Side-chain swaps in a nanobody against a SnoaL-like domain-containing protein

The starting design is a 122-residue nanobody that sits against the loops of a SnoaL-like domain-containing protein, using its framework as well as its CDRs.

Target sequence: MTMTMPGPIAKYFAADRTGGEAFADCFAETAIVRDEGQVHEGRAAILRWKSGASAKYSYTSEPFAIEQDGEKTIVLSHLTGNFPGSPIDLRYAFTLEGDRIARLEIGS

Starting nanobody: EVQLVESGGGLVQPGGSLRLSCAASGFTFSNYHMSWVRQAPGKGLEWIGRIESGGSTYYNPSLESLVTISRDNSKNTLYLQMNSLRAEDTATYYCARIKPIGPSFSAESFYWGQGTTVTVSS

Co-folded model of the target and the binder:
């Protein structure tokens, strides 16, 4: 069975390597990304966060599991790249608002 | 306070071998996963491999036959053994400390040494 992801989450992972407006379009205008205790609010800040990560490291992300936990959609993804901690599995906790991501928390 | 000091770099002829060391201080070395990463002149970072606190190793598949990572927790030292060196292995080699499992992927998750330069030339 093909792993089924909600539209904006599938778009998130598809746009992950390229970033840009397609990546930002996955998010609600007031969306929040929390990564390593830092909070990025709004599409502009989220795009800067994504651009910063891509400037330092090159990596691929392959989702391999999805589950629902209350309001959150949990995706586990396998990351491989040139960062010191490679390879690693990360846990993405998405909260959706309509067809957009309202909140994303990333951890391992 | 945290320090990672690489050593063992230098000039080596093609086909030669070299062992790099990374002396760690200022933290409990045995609790941390460690990594080697290199950067050739004018190129981006290339991940070499990781050794976990428990000793398990993971390698970049393209380098796996050429390198061995080990650690000596009693000496707070990380090692990189390189064999059959080629001109394209000329690079600055860095050791890095990886935060314990739990933190997300970010640049702040890693502490880097200053690097040691290896030049492979006849």
């Amino acid at each position: 069975m093909t792993m089924t992801m909600p539209g904006p989450i599938a778009k998130y992972f598809a746009a992950d390597r390229t970033g840009g407006e397609a990546f930002a379009d996955c998010f609600a205008e007031t969306a929040i990304v929390r990564d390593e205790g830092q909070v990025h609010e709004g599409r502009a800040a989220i795009l800067r966060w994504k651009s910063g990560a891509s400037a330092k490291y090159s990596y691929t992300s392959e989702p391999f599991a999805i589950e629902q936990d209350g309001e959150k959609t949990i995706v586990l993804s396998h990351l491989t790249g040139n960062f010191p901690g490679s390879p690693i599995d990360l846990r993405y906790a998405f909260t959706l608002e309509g067809d957009r991501i309202a909140r994303l928390e990333i951890g391992s | 306070e945290v320090q990672l000091v690489e050593s063992g770099g230098g000039l080596v002829q093609p086909g030669g071998s070299l062992r790099l060391s990374c002396a760690a201080s200022g933290f409990t070395f045995s609790n941390y996963h460690m990594s080697w990463v290199r950067q050739a002149p004018g190129k981006g970072l290339e991940w070499i491999g990781r050794i976990e606190s428990g000793g398990s190793t993971y390698y970049n598949p393209s380098l796996e036959s050429l390198v061995t990572i080990s650690r000596d927790n009693s000496k707070n030292t990380l090692y990189l053994q390189m064999n059959s060196l080629r001109a394209e292995d000329t690079a600055t080699y860095y050791c890095a400390r990886i935060k314990p499992i739990g933190p997300s992927f970010s640049a702040e998750s890693f502490y880097w040494g200053q690097g040691t330069t290896v030049t492979v030339s006849s």

Numbering is sequential along each chain and follows no antibody scheme. Target Pro84 nestles among the binder's Ser35, Val37, Trp47, Ala96, Ile98, Phe110 and Trp112, and binder Arg50 hydrogen-bonds to the backbone of target Gly85, Ser86 and Pro87. In CDR3, Phe105 lies against target Tyr57, Tyr59 and Phe83, while Ser104 and Ser109 bond to the acidic patch of target Asp35 and Glu36.

All structures and outcomes here are computed, and none is confirmed by experiment. Each step makes one or more swaps in the template, the best design so far, and is judged against it.

Step 1. The S35G variant's affinity is estimated to be lower than the template's. In CDR1, Ser35 rests against target Pro84 and hydrogen-bonds to its backbone. Glycine has no side chain for either job, which may be why the variant has no reliable placement on the target. The starting design remains the template.

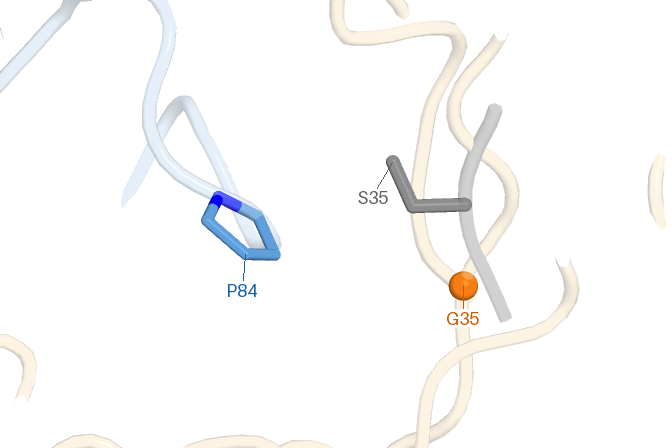
S35G beside target Pro84, with the old side chain in gray, the new residue in orange and the target in blue. Each close-up shows one of several predicted models, with close polar atoms joined by dashes; only those that persist from model to model count as bonds in the text.

Step 2. Relative to the template, the variant with R50L, G102K and F105D is predicted to bind worse. Leucine cannot make the hydrogen bonds of Arg50 in CDR2, aspartate brings a charge where Phe105 meets three target rings, and lysine adds bulk where Gly102 grazes target Ser108. The new pose is uncertain, and any of the three could be responsible.

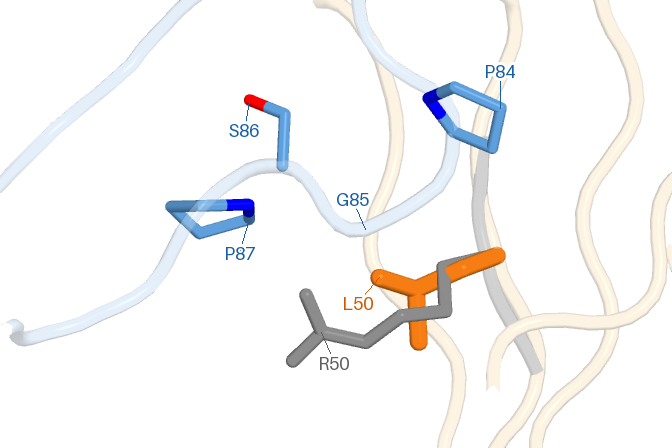
R50L overlaid on the template's pose, with target Pro84 to Pro87.

Step 3. Together, S35F and R50Y are predicted to weaken the association. Both put rings in place of binder side chains that bond to the target backbone from Pro84 to Pro87. Crowding and lost hydrogen bonds are plausible causes, though no dependable structure shows either.

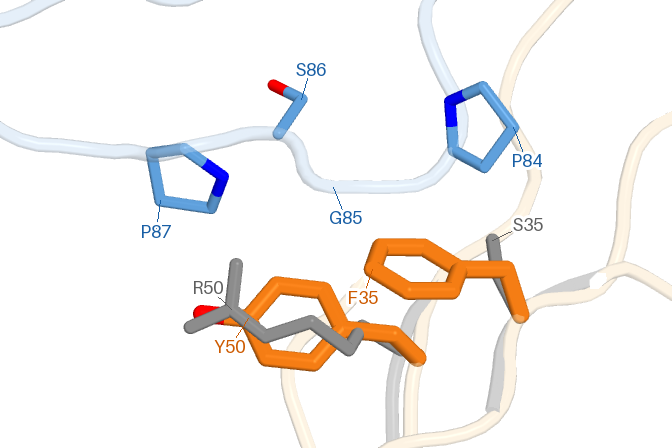
S35F and R50Y overlaid near target Pro84 to Pro87.

Step 4. The short version for K99W with F110V: worse predicted binding. In CDR3, Lys99 only brushes target Glu36, whereas Phe110 presses on target Tyr57, Phe83 and Pro84. Valine may be too short to span that surface, or tryptophan too large for its site; the new contacts are unresolved.

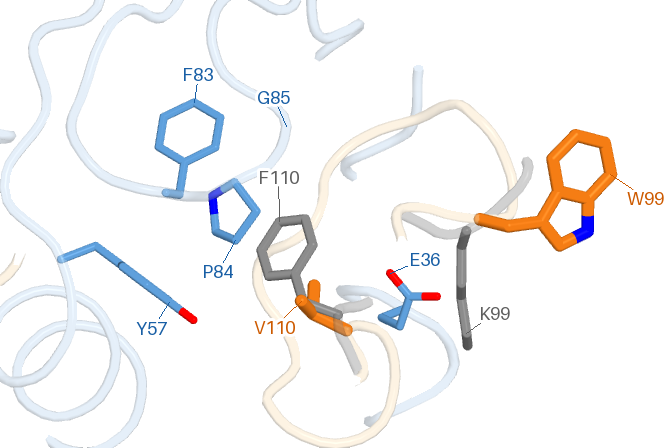
K99W and F110V overlaid near target Glu36, Tyr57, Phe83 and Pro84.

Step 5. With S35Y, R50M and P103I, estimated affinity is below the template's. The binder again gives up two side chains that bond to the target's Pro84 loop, and also loses a rigid CDR3 proline that skims target Glu36. No clear pose emerges, and the effects cannot be separated.

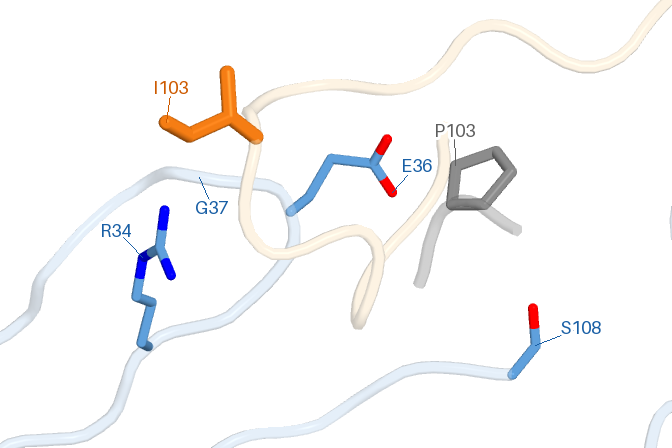
P103I overlaid near target Arg34, Glu36, Gly37 and Ser108.

Step 6. The variant pairing S35G with G102S is expected to bind worse than the template. Losing the serine's hold on target Pro84 could be enough, as step 1 suggests. Without a trustworthy pose, the effect of serine at binder position 102, near target Ser108, stays unknown.

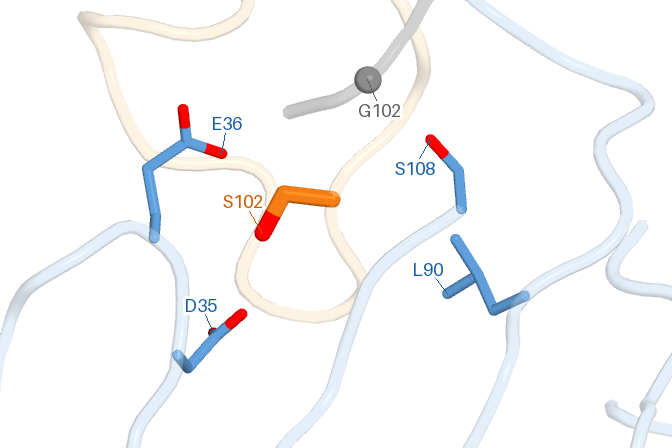
G102S overlaid near target Asp35, Glu36, Leu90 and Ser108.

Step 7. A107Y weakens the modelled association relative to the template. Ala107 in CDR3 makes only glancing contact with target Lys56, and the tyrosine variant cannot be placed with confidence. The old contact explains little, although the loop may lack room for a large ring.

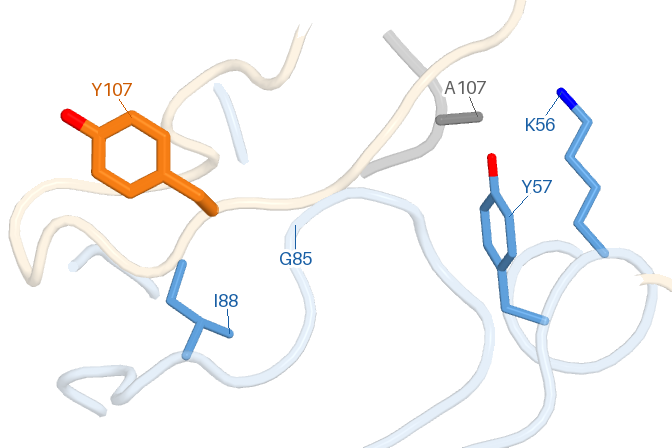
A107Y overlaid near target Lys56, Tyr57, Gly85 and Ile88.

Step 8. In short, R50I with S104K means worse predicted binding. Isoleucine cannot reproduce the arginine's bonds to the target backbone, and lysine replaces a serine that bonds to target Asp35 and Glu36. A positive charge might seem to suit those acids, but a long lysine need not fit where a short hydroxyl does. The pose is unsettled, so neither swap can be singled out.

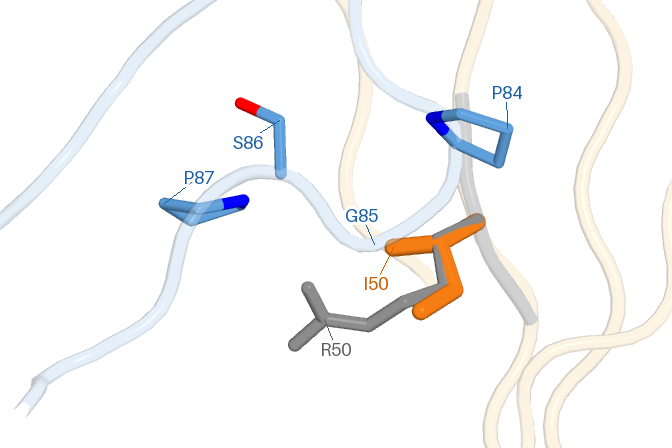
R50I overlaid near target Pro84 to Pro87.

Step 9. The K99N variant's affinity is estimated to be higher than the template's. Lys99 hardly reaches target Glu36 and Asn99 has no lasting target contact, so the benefit seems to come from CDR3 resettling. Binder Ile101 now meets target Ile88, the Gly102 backbone bonds to target Glu36, and Pro103 leans on target Trp49. In exchange, Ser104 lets go of target Glu36 and Arg50 stops packing against target Gly85. K99N enters the template.

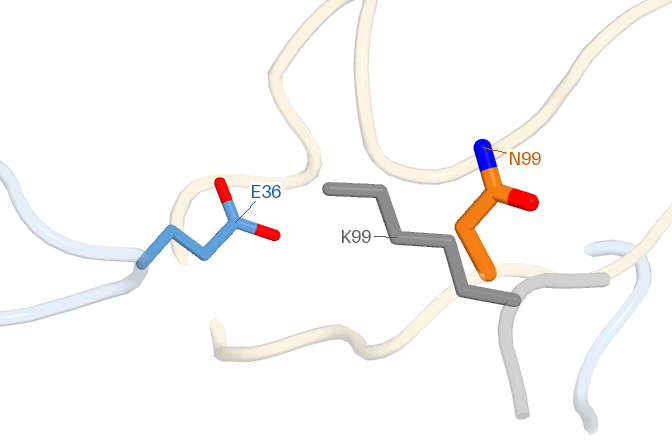
K99N with target Glu36.

Step 10. Relative to the new template, the I98Q and P103V variant is predicted to bind far worse. In CDR3, Ile98 covers target Pro84 and Gly85, and Pro103 touches target Trp49 and Ile106. Glutamine may be too polar for its site, and branched valine may distort the loop, but there is no reliable pose to decide between them.

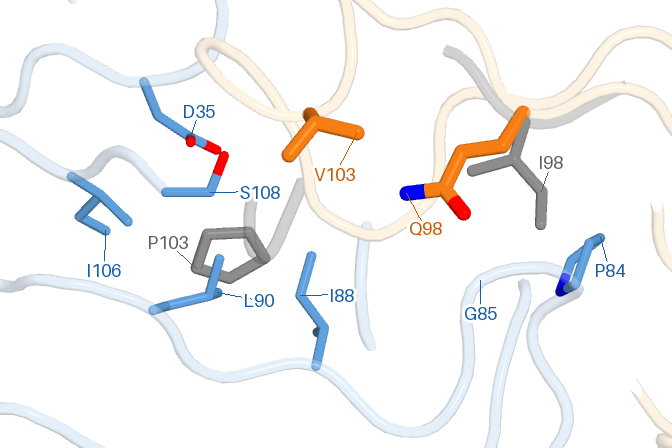
I98Q and P103V overlaid near target Asp35, Pro84, Gly85 and Ile106.

Step 11. I101L and S106T together greatly weaken the predicted association. Binder Ile101 fits against target Phe83 and Ile88, while Ser106 bonds to target Glu36 through both backbone and side chain. These conservative swaps leave no convincing pose, suggesting that side-chain branching matters at one or both sites.

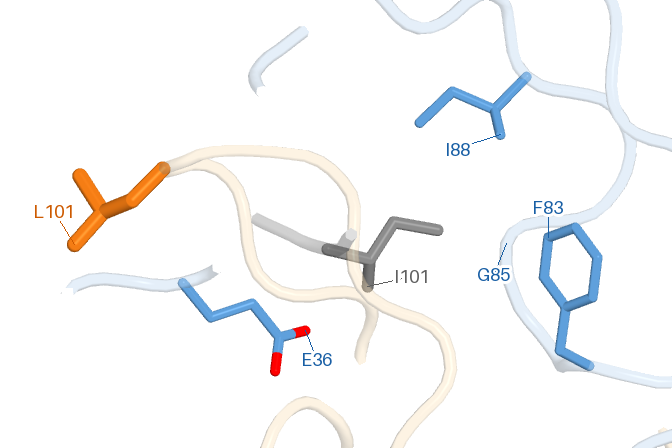
I101L overlaid near target Glu36, Phe83, Gly85 and Ile88.

Step 12. The short version for A96Y with G102K: much worse computed binding. Binder Ala96 lines the pocket for target Pro84, and the Gly102 backbone bonds to target Glu36. Tyrosine could fill the space the proline needs, though the new contacts are undetermined and lysine may contribute.

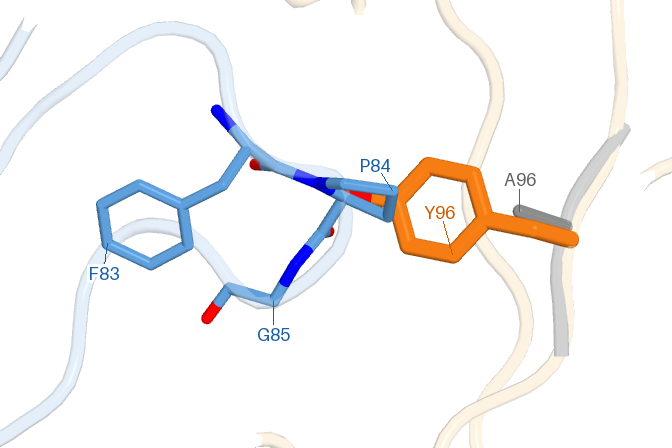
A96Y overlaid near target Phe83, Pro84 and Gly85.

Step 13. With S56T, P100L and P103A, estimated affinity is above the template's. Leu100 packs against target Glu36, which Pro100 only skims. Ala103 keeps the contacts with target Trp49 and Ile106 and adds a backbone hydrogen bond to target Asp35, plausibly because alanine has the amide hydrogen that proline lacks. Position 56 in CDR2 makes no steady contact either way. Elsewhere, binder Arg50, Tyr58 and Ser104 gain contacts with target Gly85, Pro87 and Ala53 respectively, while Ser106 loses its bonds to target Glu36. All three swaps carry forward, their separate shares unknown.

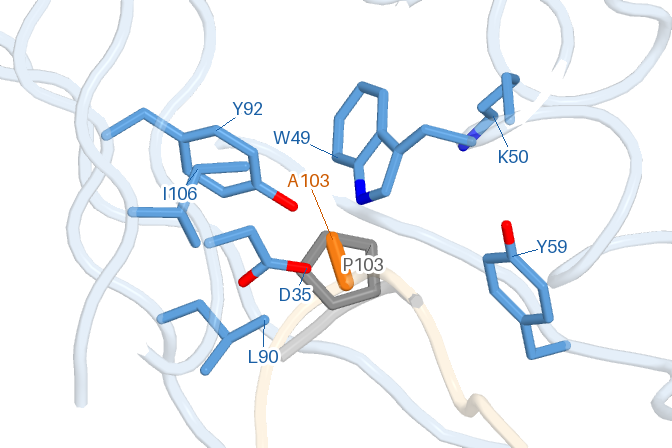
P103A with target Asp35, Trp49, Tyr59 and Ile106.

Step 14. Relative to the template, G102L is expected to bind about the same. Leucine lies against target Asp35 and Glu36, while the glycine's backbone bond to Glu36 disappears. The trade appears to be even, and the template keeps Gly102.

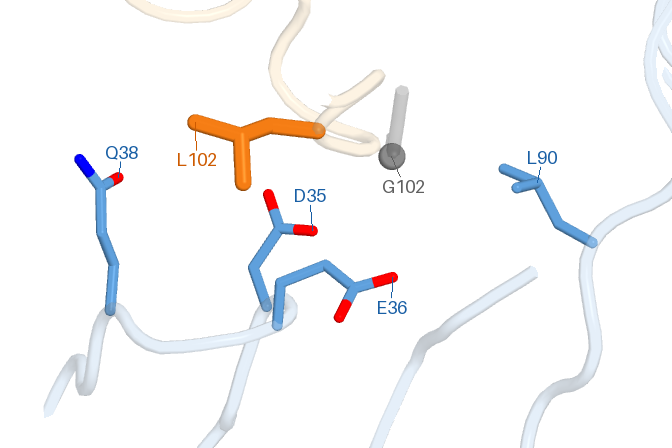
G102L with target Asp35, Glu36, Gln38 and Leu90.

Step 15. H33D and I98V together greatly strengthen the predicted association. Neither histidine nor aspartate at CDR1 position 33 holds a target contact, and Val98 covers target Pro84 and Gly85 as isoleucine does. The visible change is nearby: binder Leu100 settles onto target Phe83, Gly85 and Ile88, while Ile101 leaves the latter two and Ser104 loses its bond to target Ala53. The smaller valine may make room for this shift, but Asp33 could also act indirectly. Both join the template.

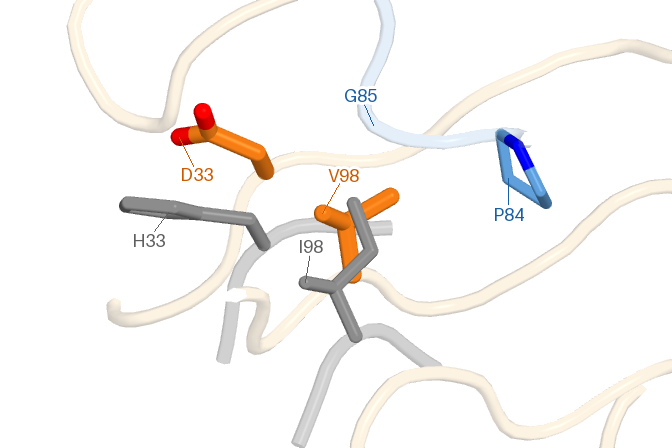
H33D and I98V with target Pro84 and Gly85.

Step 16. In short, F110L means far worse predicted binding. Binder Phe110 bridges target Tyr57, Phe83 and Pro84, and with leucine the complex is no longer well defined. Since leucine is also hydrophobic, this site appears to need the size or flat face of the ring.

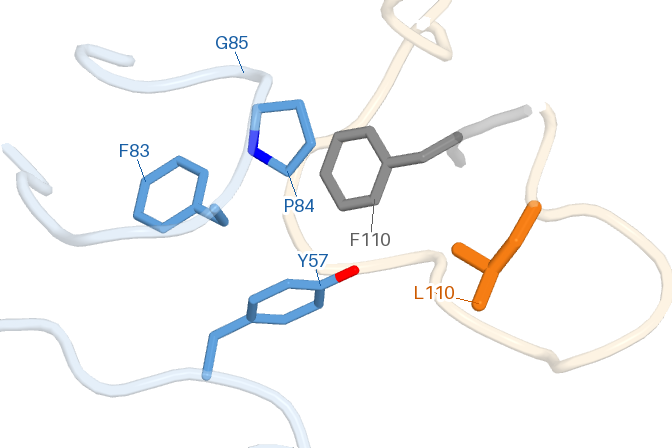
F110L overlaid near target Tyr57, Phe83, Pro84 and Gly85.

Step 17. With R50P and Y58Q, estimated affinity is far below the template's. In CDR2, Arg50 bonds along target Gly85 to Pro87, and Tyr58 rests on Pro87. Proline cannot supply those bonds and may disturb the binder's strand, while glutamine gives up the ring. Either could explain the lack of a credible pose.

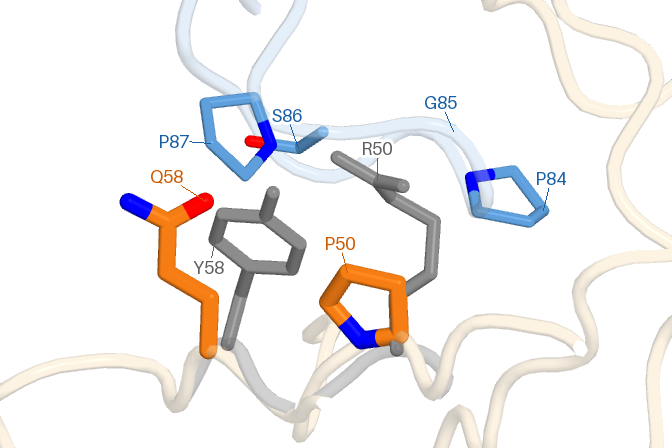
R50P and Y58Q overlaid near target Pro84 to Pro87.

Step 18. The variant with A103R, F105T and S106R is predicted to bind far worse than the template. In the template, Ala103 bonds to target Asp35, Ser106 again bonds to target Glu36, and Phe105 sits among target Ala53, Tyr57, Tyr59 and Phe83. Threonine is unlikely to fill that space, and two arginines may crowd the loop despite their complementary charge. Their placement is too uncertain to tell.

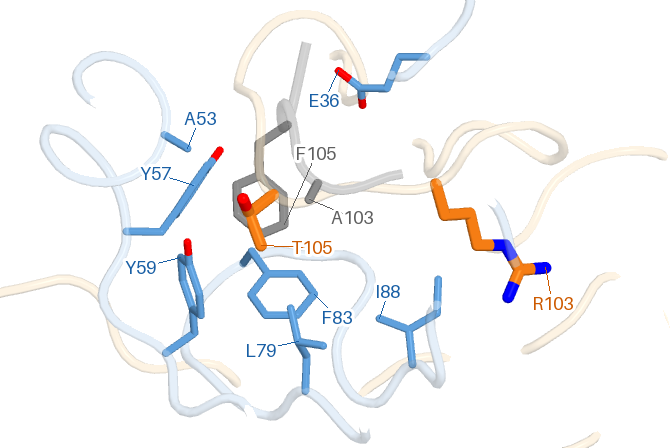
A103R and F105T with target Glu36, Ala53, Tyr57, Tyr59 and Phe83.

The best design overall is the template from step 15, carrying H33D, S56T, I98V, K99N, P100L and P103A. It is predicted to bind far better than the start, with a confidently modelled interface.

Final nanobody: EVQLVESGGGLVQPGGSLRLSCAASGFTFSNYDMSWVRQAPGKGLEWIGRIESGGTTYYNPSLESLVTISRDNSKNTLYLQMNSLRAEDTATYYCARVNLIGASFSAESFYWGQGTTVTVSS

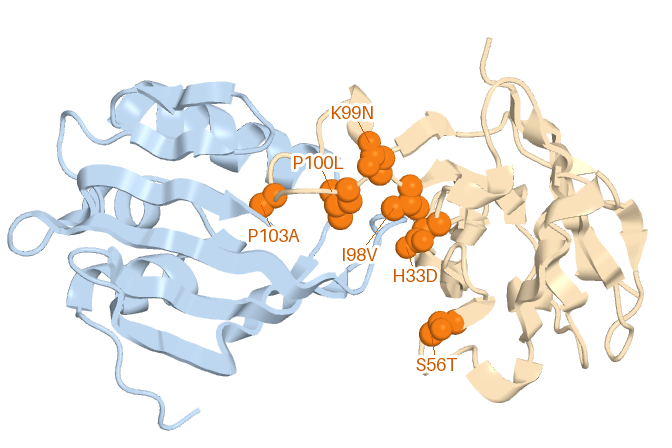
The final complex, with the target in pale blue, the binder in pale orange and side chains that differ from the start as orange spheres.

The predictions favor a snug pocket around target Pro84, with small binder residues at Ser35 and Ala96, valines at 37 and 98, and rings at Trp47, Phe110 and Trp112. Single swaps support Ser35 and Phe110 directly. Binder Arg50, bonding along the target's loop backbone, and Phe105, against its aromatic patch, also look worth keeping, though neither is tested alone.

In CDR3, the favored combination has Asn99, a hydrophobic Leu100 against target Phe83 and Ile88, and small residues at 103, 104, 106 and 109 that offer backbone or hydroxyl hydrogen bonds to target Asp35 and Glu36. Binder position 102 tolerates leucine. The predictions argue against shrinking Phe110, removing the Ser35 side chain or putting tyrosine at 107, and against combinations that crowd the proline pocket or bring long, positively charged side chains to the acidic patch.